# Side-chain swaps in a minibinder against a cytosine-specific methyltransferase

The binder covered a patch of strands and loops on a cytosine-specific methyltransferase, with a helix at one edge. This surface mixed a tryptophan and several prolines, which offer nonpolar rings to lean against, with charged arginine, lysine, aspartate and glutamate side chains. The binder was a helical miniprotein of 66 residues. All structures and binding outcomes described here were computed, not measured.

Target sequence: MPNLFWRMLAKLLARPAIAAWLITRAKRTPYLHIRSADGQEVYMGRWWLFNAYDRETHLGRIRWCPWSIRVHHIMRPDADRDLHDHPWDARTVILRGWYTEQRLLGHDDPVLSGLDVPSAAQATEYIKRRPGSTAQLNHGEYHRIDEVSPGGVYTLFITSRWKGDWGFLVNGVKVAWREYTGEKS

Starting binder sequence: MSYYEEQLQRFRDRGKTAEDYFEHQFEGYLADNPGDPEAQRRYDALKEAASTDPDEMVRLLNEYFN

Co-folded model of the target and the binder:
Amino acid sequence: MPNLFWRMLAKLLARPAIAAWLITRAKRTPYLHIRSADGQEVYMGRWWLFNAYDRETHLGRIRWCPWSIRVHHIMRPDADRDLHDHPWDARTVILRGWYTEQRLLGHDDPVLSGLDVPSAAQATEYIKRRPGSTAQLNHGEYHRIDEVSPGGVYTLFITSRWKGDWGFLVNGVKVAWREYTGEKS
Amino acid sequence: MSYYEEQLQRFRDRGKTAEDYFEHQFEGYLADNPGDPEAQRRYDALKEAASTDPDEMVRLLNEYFN
């Protein structure tokens, strides 16, 4: 039921003229693009459209509003093989291009951490997301982007307030992102 | 091996052709770029290469989208 509103809105936002306007407007306000190690290749462009939040406090410019909106330009699939979650709840809308995502089924929020669940016992599905497609991607839901269209995919990315740490699902156990990437000394 | 070379190889490993790869990759591309003559030129060049010279298709993908 709540998805009917989003399905109709997503189709409207994905009309080429509207999508182009959103992308152009967002590009006025860059946010921490994700780059290759040598800095020469951008894997994901990110731009603010609404209520940019502070990385330390997790509070948006409009403090009473828990939602923020970005445009993402995903130019490469996820390099890692493990599925990951996010620190907030999110709603995606595909504006231009397409991607295929691999999603963990039967996700019962992040309770999987500490469980010894064999990888073969966990069901995943592959879903192709096209312009006008919309989906929820909540904290504790695991996915990865498997394939992207030529030139990348533009998405609208709507996030809630910060809910907690995110990480990767390695052999049924959530590994914090800093530990997985080796960033912590 | 470049990203597009790797993706084409995954298709071929499944018994698919370079033309199949082109159709998969460029689904919706023209609809996403209505009235854009550069998008049309790239689409046409890649479509021709997919049927005649898959190595040229890969070179064009890297030139256009890398």
């Amino acid at each position: 039921m709540p998805n009917l509103f989003w399905r109709m809105l997503a189709k409207l936002l994905a009309r080429p003229a509207i999508a182009a306007w959103l992308i152009t407007r967002a590009k006025r306000t860059p946010y921490l693009h994700i780059r290759s190690a040598d800095g020469q290749e951008v894997y994901m462009g990110r731009w603010w459209l609404f209520n940019a939040y502070d990385r330390e406090t997790h509070l948006g410019r409009i403090r009473w509003c828990p939602w923020s909106i970005r445009v993402h330009h995903i130019m490469r699939p996820d390099a890692d093989r493990d599925l990951h979650d996010h620190p907030w709840d999110a709603r995606t809308v595909i504006l231009r291009g397409w991607y295929t995502e691999q999603r963990l089924l039967g996700h019962d929020d992040p309770v999987l951490s500490g469980l010894d669940v064999p990888s073969a016992a966990q069901a995943t599905e592959y879903i192709k997301r096209r312009p006008g497609s919309t989906a929820q991607l909540n904290h504790g839901e695991y996915h990865r982007i498997d394939e992207v269209s030529p030139g990348g995919v533009y998405t609208l990315f709507i996030t809630s307030r910060w809910k907690g740490d995110w990480g990767f699902l390695v052999n049924g156990v959530k590994v914090a992102w800093r530990e997985y990437t080796g960033e912590k000394s | 091996m470049s990203y597009y070379e790797e993706q084409l190889q995954r298709f071929r490993d499944r018994g698919k052709t370079a033309e199949d790869y082109f159709e998969h990759q460029f689904e919706g591309y023209l609809a996403d770029n209505p009235g854009d003559p550069e998008a049309q030129r790239r689409y046409d060049a890649l479509k021709e290469a997919a049927s005649t010279d898959p190595d040229e298709m890969v070179r064009l993908l890297n030139e256009y989208f890398n």

In the starting model, the binder's second helix lay across target Trp98, Glu147 and Pro150, and the loop after it reached target Arg130, Arg96 and Pro16. The first and fourth helices added further contacts. Each design below was made from the current lead, meaning the best design up to that point.

## Gln25Leu and Glu27Trp

The first design combined Gln25Leu with Glu27Trp and was expected to enhance affinity. In helix 2, Leu25 gave up the glutamine's hydrogen bond to target Glu147 but kept the backbone hydrogen bond to Trp98 and the contact with Trp98 and Pro150. In the following loop, Trp27 still rested against target Arg130, without the glutamate's salt bridges to Lys128 and Arg130. Elsewhere, binder Tyr3 left target Arg76, and binder Arg10 lost its salt bridge to target Asp146.

Added nonpolar surface may have outweighed the polar losses, though neither swap could be credited alone. Both were carried forward.

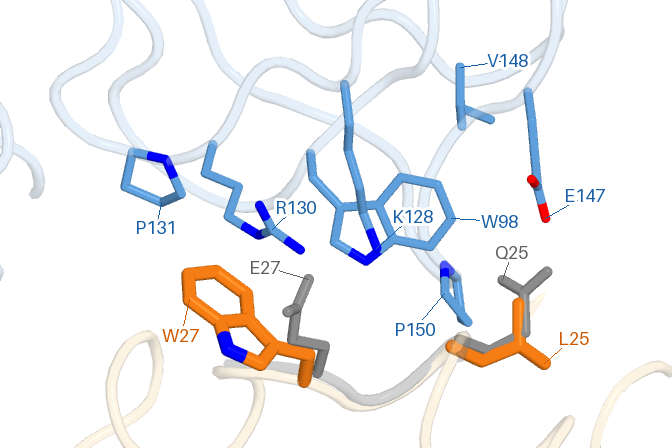
Gln25Leu and Glu27Trp, with old side chains in gray, new ones in orange, and target residues including Trp98, Lys128, Arg130, Glu147 and Pro150 in blue. Each close-up shows one of several predicted models, with close polar atoms joined by dashes; the text goes by what most predictions agree on, which may be fewer bonds.

## Asn33Tyr

Predicted affinity rose with Asn33Tyr, in the loop after helix 2. The asparagine had hydrogen-bonded to target Arg96, whereas the tyrosine lay against it. An aromatic ring offers a broad face to an arginine, which may have been worth more than a hydrogen bond that water could also supply. This design became the current lead.

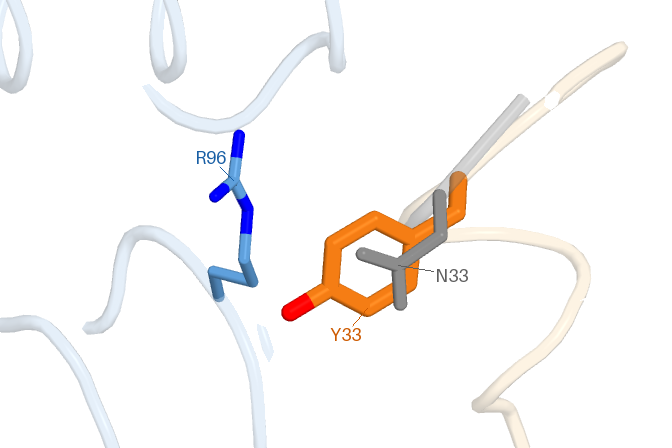
Asn33Tyr beside target Arg96.

## His24Ala

His24Ala, in helix 2, was expected to reduce affinity sharply. The histidine had nestled against target Trp98 and Glu147 and hydrogen-bonded to the glutamate. With alanine, the binder could not be placed reliably on the target. A methyl group supplies neither a ring nor a polar atom, so the swap probably removed an anchor. The current lead kept His24.

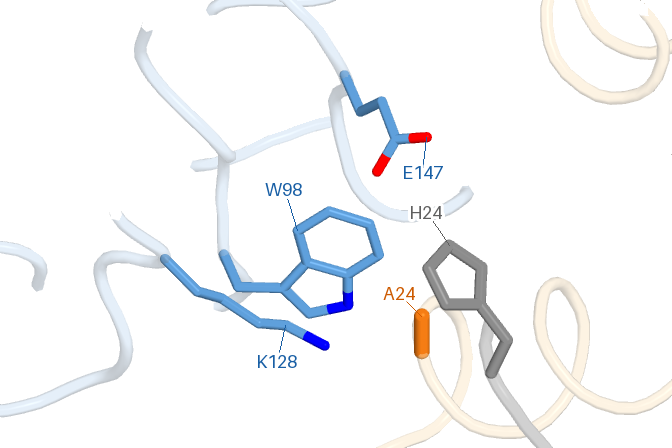
His24Ala with target Trp98, Lys128 and Glu147.

## Leu25Lys and Phe65Arg

Pairing Leu25Lys with Phe65Arg brought a large drop in expected affinity. Binder Leu25 had touched target Pro150, while Phe65, in helix 4, had covered Pro150 and Gly151. The variant had no dependable bound arrangement from which to read new contacts. Charged groups are costly to strip of water and plausibly suited this uncharged loop poorly, but the blame could not be divided between the swaps. Neither was kept.

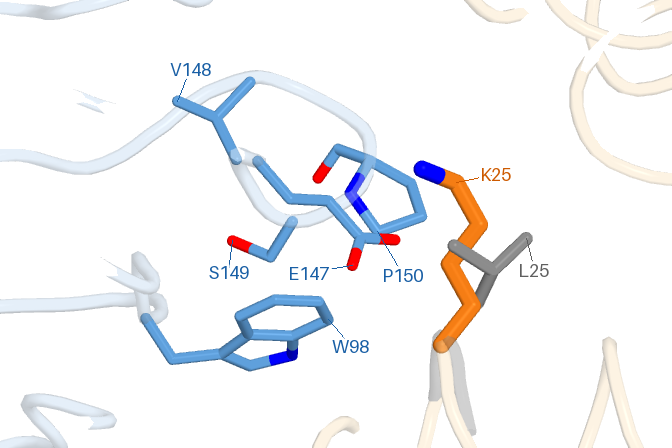
Leu25Lys laid onto the earlier design's pose, near target Trp98, Glu147 and Pro150.

## Leu25Tyr

Leu25Tyr was also expected to reduce affinity greatly. The tyrosine retained the backbone hydrogen bond to target Trp98 and the contact with Pro150, while also pressing against Trp98 and Glu147 and hydrogen-bonding to the latter. Binder Tyr3 and Tyr4 gained contact with target Arg76 and Pro150, respectively.

Binder His24, however, no longer rested on target Trp98. The bulky new ring may have crowded its neighbor out of a more valuable interaction, so a busier interface was no guarantee of a better one. Leucine stayed.

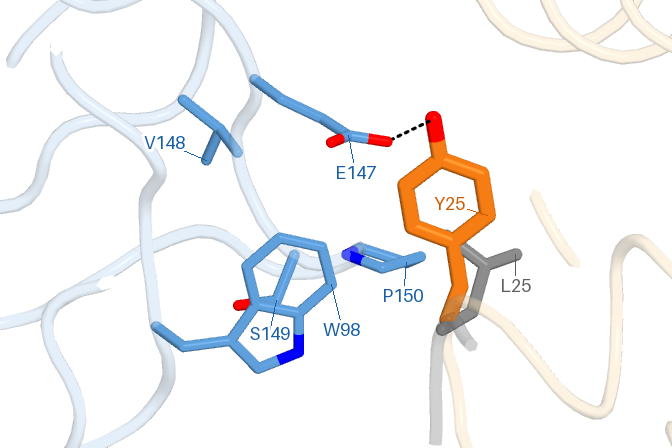
Leu25Tyr among target Trp98, Glu147, Val148, Ser149 and Pro150.

## Phe65Ser

With Phe65Ser alone, predicted affinity fell steeply. The phenyl ring had lain over target Pro150 and Gly151, and the serine variant gave no trustworthy model of the complex. A small polar side chain presumably could not replace that nonpolar cover. The swap was dropped.

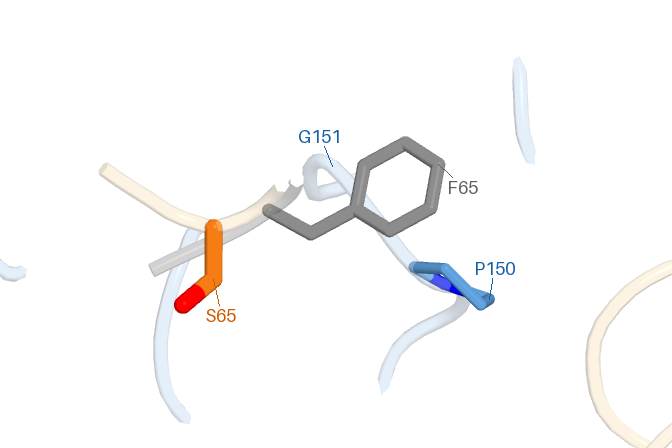
Phe65Ser superimposed on the earlier design's pose, with target Pro150 and Gly151.

## Leu25Ala

The swap Leu25Ala was expected to enhance affinity. Alanine preserved both the backbone hydrogen bond to target Trp98 and the contact with Pro150, so neither required a long side chain. Meanwhile, binder Tyr3 regained target Arg76, settled against Val148 and hydrogen-bonded to that valine's backbone.

A small residue here may have let the binder seat more closely, a reading that also fitted the poor result with tyrosine. The alanine design took over as the current lead.

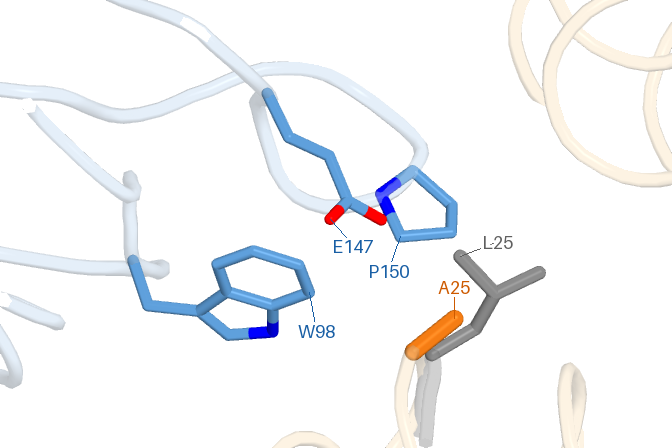
Leu25Ala with target Trp98, Glu147 and Pro150.

## His24Asn and Tyr33Phe

Together, His24Asn and Tyr33Phe were expected to reduce affinity severely. Binder His24 had engaged target Trp98 and Glu147, and Tyr33 had leaned on target Arg96, but the variant's position on the target was uncertain. Asparagine can form hydrogen bonds yet lacks histidine's ring and reach, whereas phenylalanine removes only a hydroxyl. The earlier alanine result made position 24 the likelier cause, although this design did not isolate it. Both swaps were discarded.

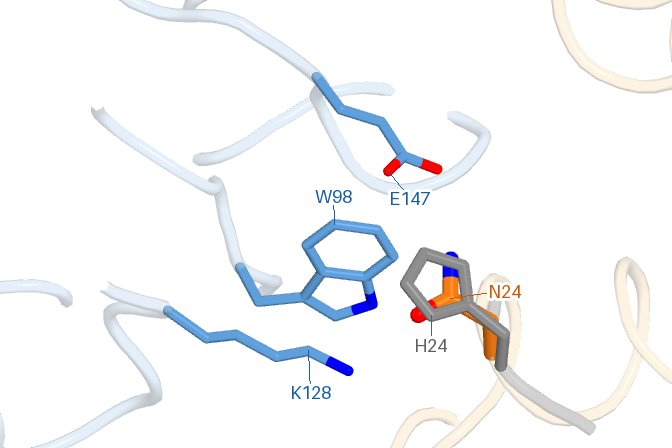
His24Asn placed on the earlier design's pose, beside target Trp98, Lys128 and Glu147.

## Pro34Ser

Pro34Ser lowered the expected affinity. This binder loop proline had met Pro16 in a target helix, and serine made no lasting contact with the target. The cost could have come from losing a small nonpolar contact, from loosening a loop that proline had restrained, or from both. Proline was retained.

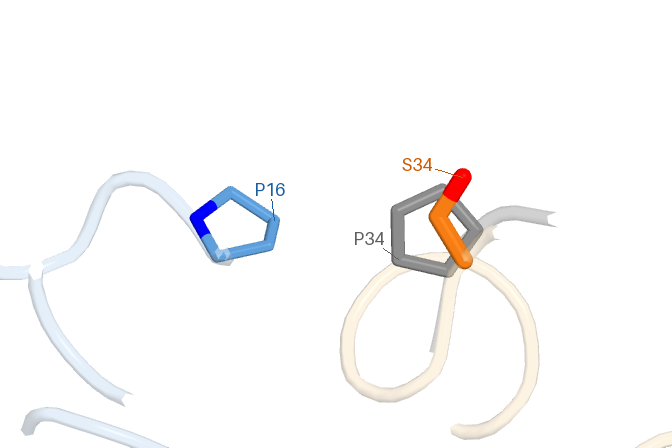
Pro34Ser near target Pro16.

## Tyr33His

Tyr33His was expected to leave affinity about unchanged. Tyrosine had lain along target Arg96, while histidine only grazed it. The contacts did not explain why so little was lost, and the current lead kept its tyrosine.

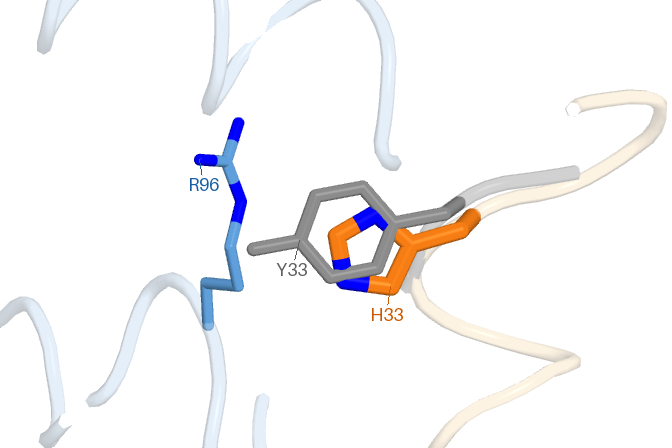
Tyr33His next to target Arg96.

## Phe26Met

A gain in predicted affinity followed Phe26Met, in helix 2. Both side chains sat against target Pro150, so the contacts alone gave no reason for the difference. Methionine is nonpolar but more flexible than phenylalanine, and it may have fitted around the proline more comfortably. Met26 was carried forward in the new current lead.

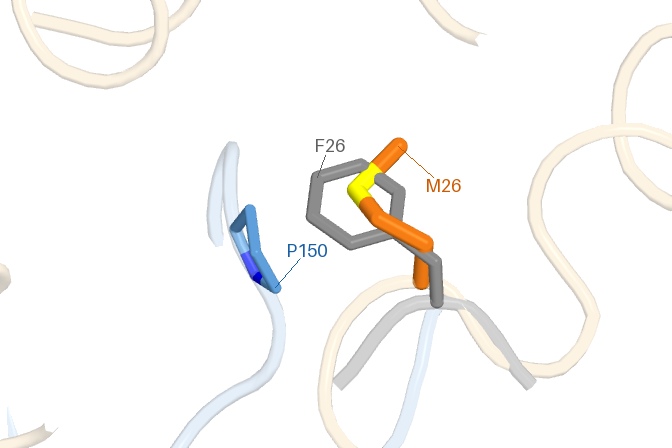
Phe26Met beside target Pro150.

## His24Tyr

His24Tyr was expected to reduce affinity by a wide margin. Like histidine, tyrosine contacted target Trp98 and Glu147 and hydrogen-bonded to the glutamate. The visible loss lay elsewhere, in the salt bridge from binder Arg10 to target Asp146, which had re-formed in the current lead.

The longer side chain may have shifted the binder. Still, the first design had improved while losing the same bridge, so that loss was at most a partial explanation. Histidine remained.

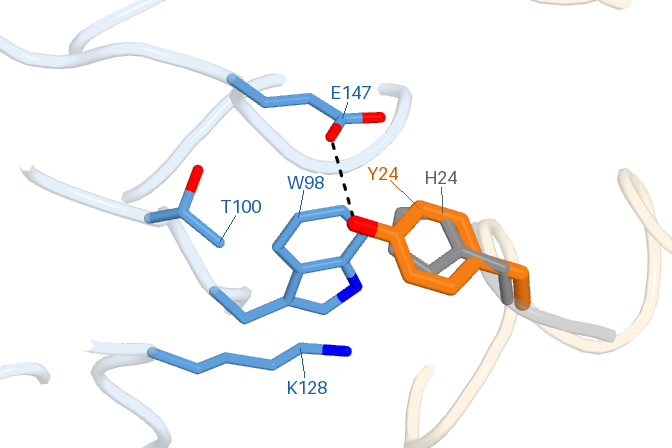
His24Tyr among target Trp98, Thr100, Lys128 and Glu147.

## Tyr33Asn

Returning to the starting residue with Tyr33Asn reduced predicted affinity. The hydrogen bond to target Arg96 came back in place of the ring contact, and binder Asp32 stopped resting against that arginine. Since tyrosine had twice outranked asparagine and histidine had roughly matched tyrosine, the position seemed to prefer an aromatic ring, perhaps partly to shape the loop. Tyr33 stayed in place.

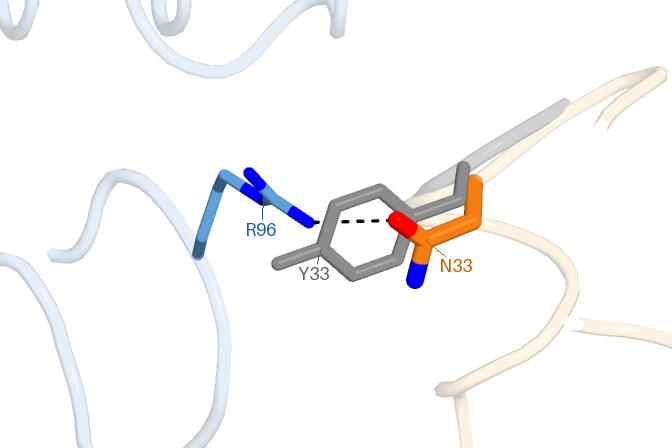
Tyr33Asn with target Arg96.

## Ser51Ala

Expected affinity held about steady with Ser51Ala. Neither residue at this site in helix 3 had a persistent contact with the target. Alanine generally favors helices, but no clear benefit appeared here, and the swap was not adopted.

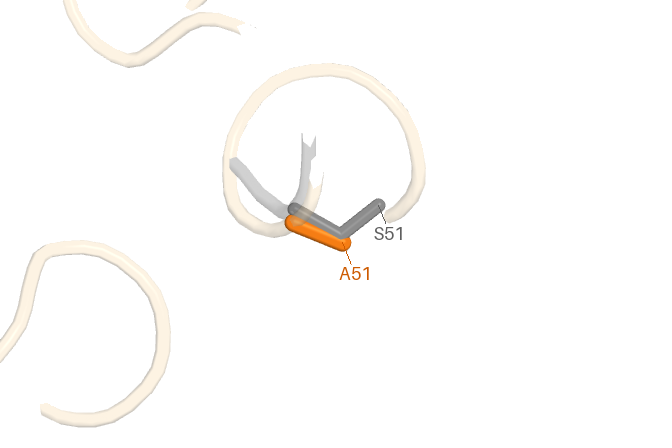
Ser51Ala, with no target residue close enough to be drawn.

## Phe65Ile

Phe65Ile was expected to reduce affinity substantially. Isoleucine still reached target Pro150 and Gly151, but neighboring binder Asn66 lost its hydrogen bond to target Arg76. Nonpolar character alone was apparently insufficient. Taken with the serine result, this suggested that the broad, flat ring both covered the target loop and positioned the end of the binder. The current lead was unchanged.

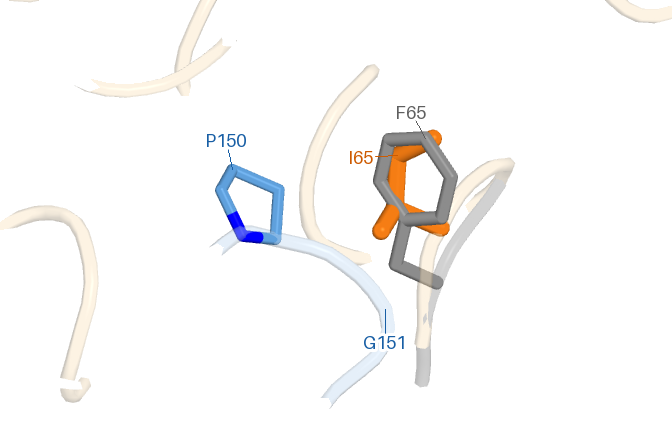
Phe65Ile at target Pro150 and Gly151.

## Met26Gln

Met26Gln caused a large fall in predicted affinity. Methionine had fitted against target Pro150, which glutamine scarcely brushed. The two side chains are similar in length and flexibility, so the polar amide was the probable problem, in keeping with the contact that nonpolar phenylalanine had also maintained. Methionine was kept.

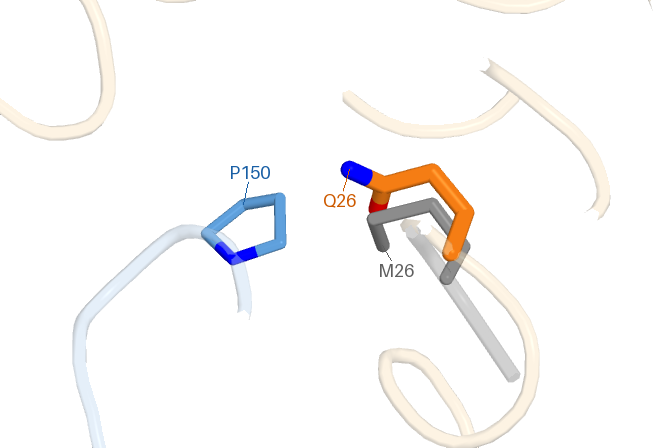
Met26Gln near target Pro150.

## His24Arg and Asp32Gln

The combination of His24Arg and Asp32Gln was expected to reduce affinity heavily. Arg24 stayed against target Trp98 and Glu147, formed a salt bridge with the glutamate and hydrogen-bonded to Thr100, but it also brought positive charge close to target Lys128. In the binder loop, Gln32 preserved the aspartate's contact with target Arg96 and its hydrogen bond to the Gly97 backbone.

Repulsion or extra bulk at position 24 could have been responsible, as could the removal of a negative charge beside Arg96. The effects could not be separated, and neither swap was retained.

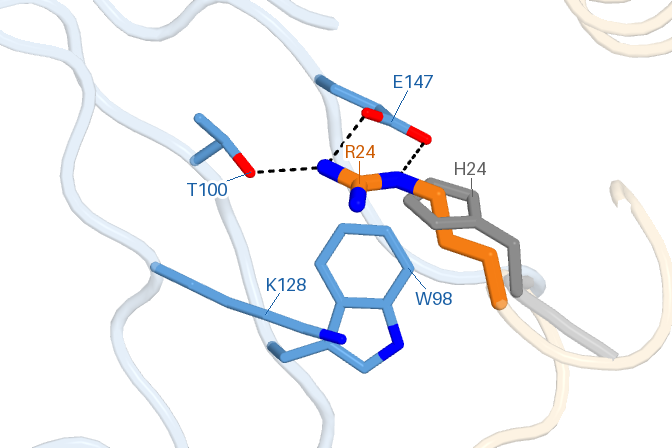
His24Arg with target Trp98, Thr100, Lys128 and Glu147.

## The final design

The best design overall was the one produced by Phe26Met. It differed from the start by Gln25Ala, Phe26Met, Glu27Trp and Asn33Tyr, which together were expected to enhance affinity greatly, and its interface was modelled with confidence.

Final binder sequence: MSYYEEQLQRFRDRGKTAEDYFEHAMWGYLADYPGDPEAQRRYDALKEAASTDPDEMVRLLNEYFN

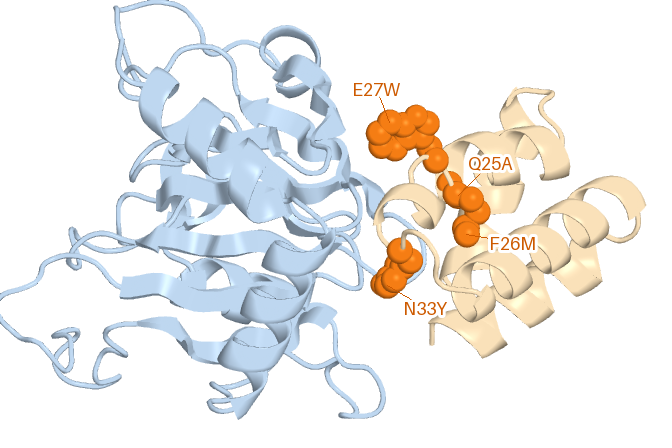
The whole final complex, with the target in pale blue, the binder in pale orange and the side chains that differ from the start as orange spheres.

## What this target wants from a binder

At target Trp98 and Glu147, the predictions favored histidine at binder position 24, a compact ring able to hydrogen-bond. Every design that replaced it fared far worse, even when similar contacts survived. Next door, position 25 did best with alanine, which kept the backbone hydrogen bond with little bulk.

Around target Pro150, the predictions favored nonpolar side chains of particular shapes: flexible methionine at 26 and flat phenylalanine at 65, joined in the final model by binder Tyr4 and Leu61. In the binder loop, they favored tyrosine or histidine at 33, near target Arg96, and proline at 34, against target Pro16. Tryptophan at 27, against target Arg130, was supported only as part of a pair. Binder Tyr3, Arg10, Asp32 and Asn66 supplied polar contacts whose individual worth was not tested.

The predictions argued against a bulky ring at 25, a polar residue at 26, a smaller side chain at 65 and, less certainly, positive charges near target Pro150 or Lys128. On this surface, they tended to reward a side chain that fitted over one that merely added a hydrogen bond or salt bridge.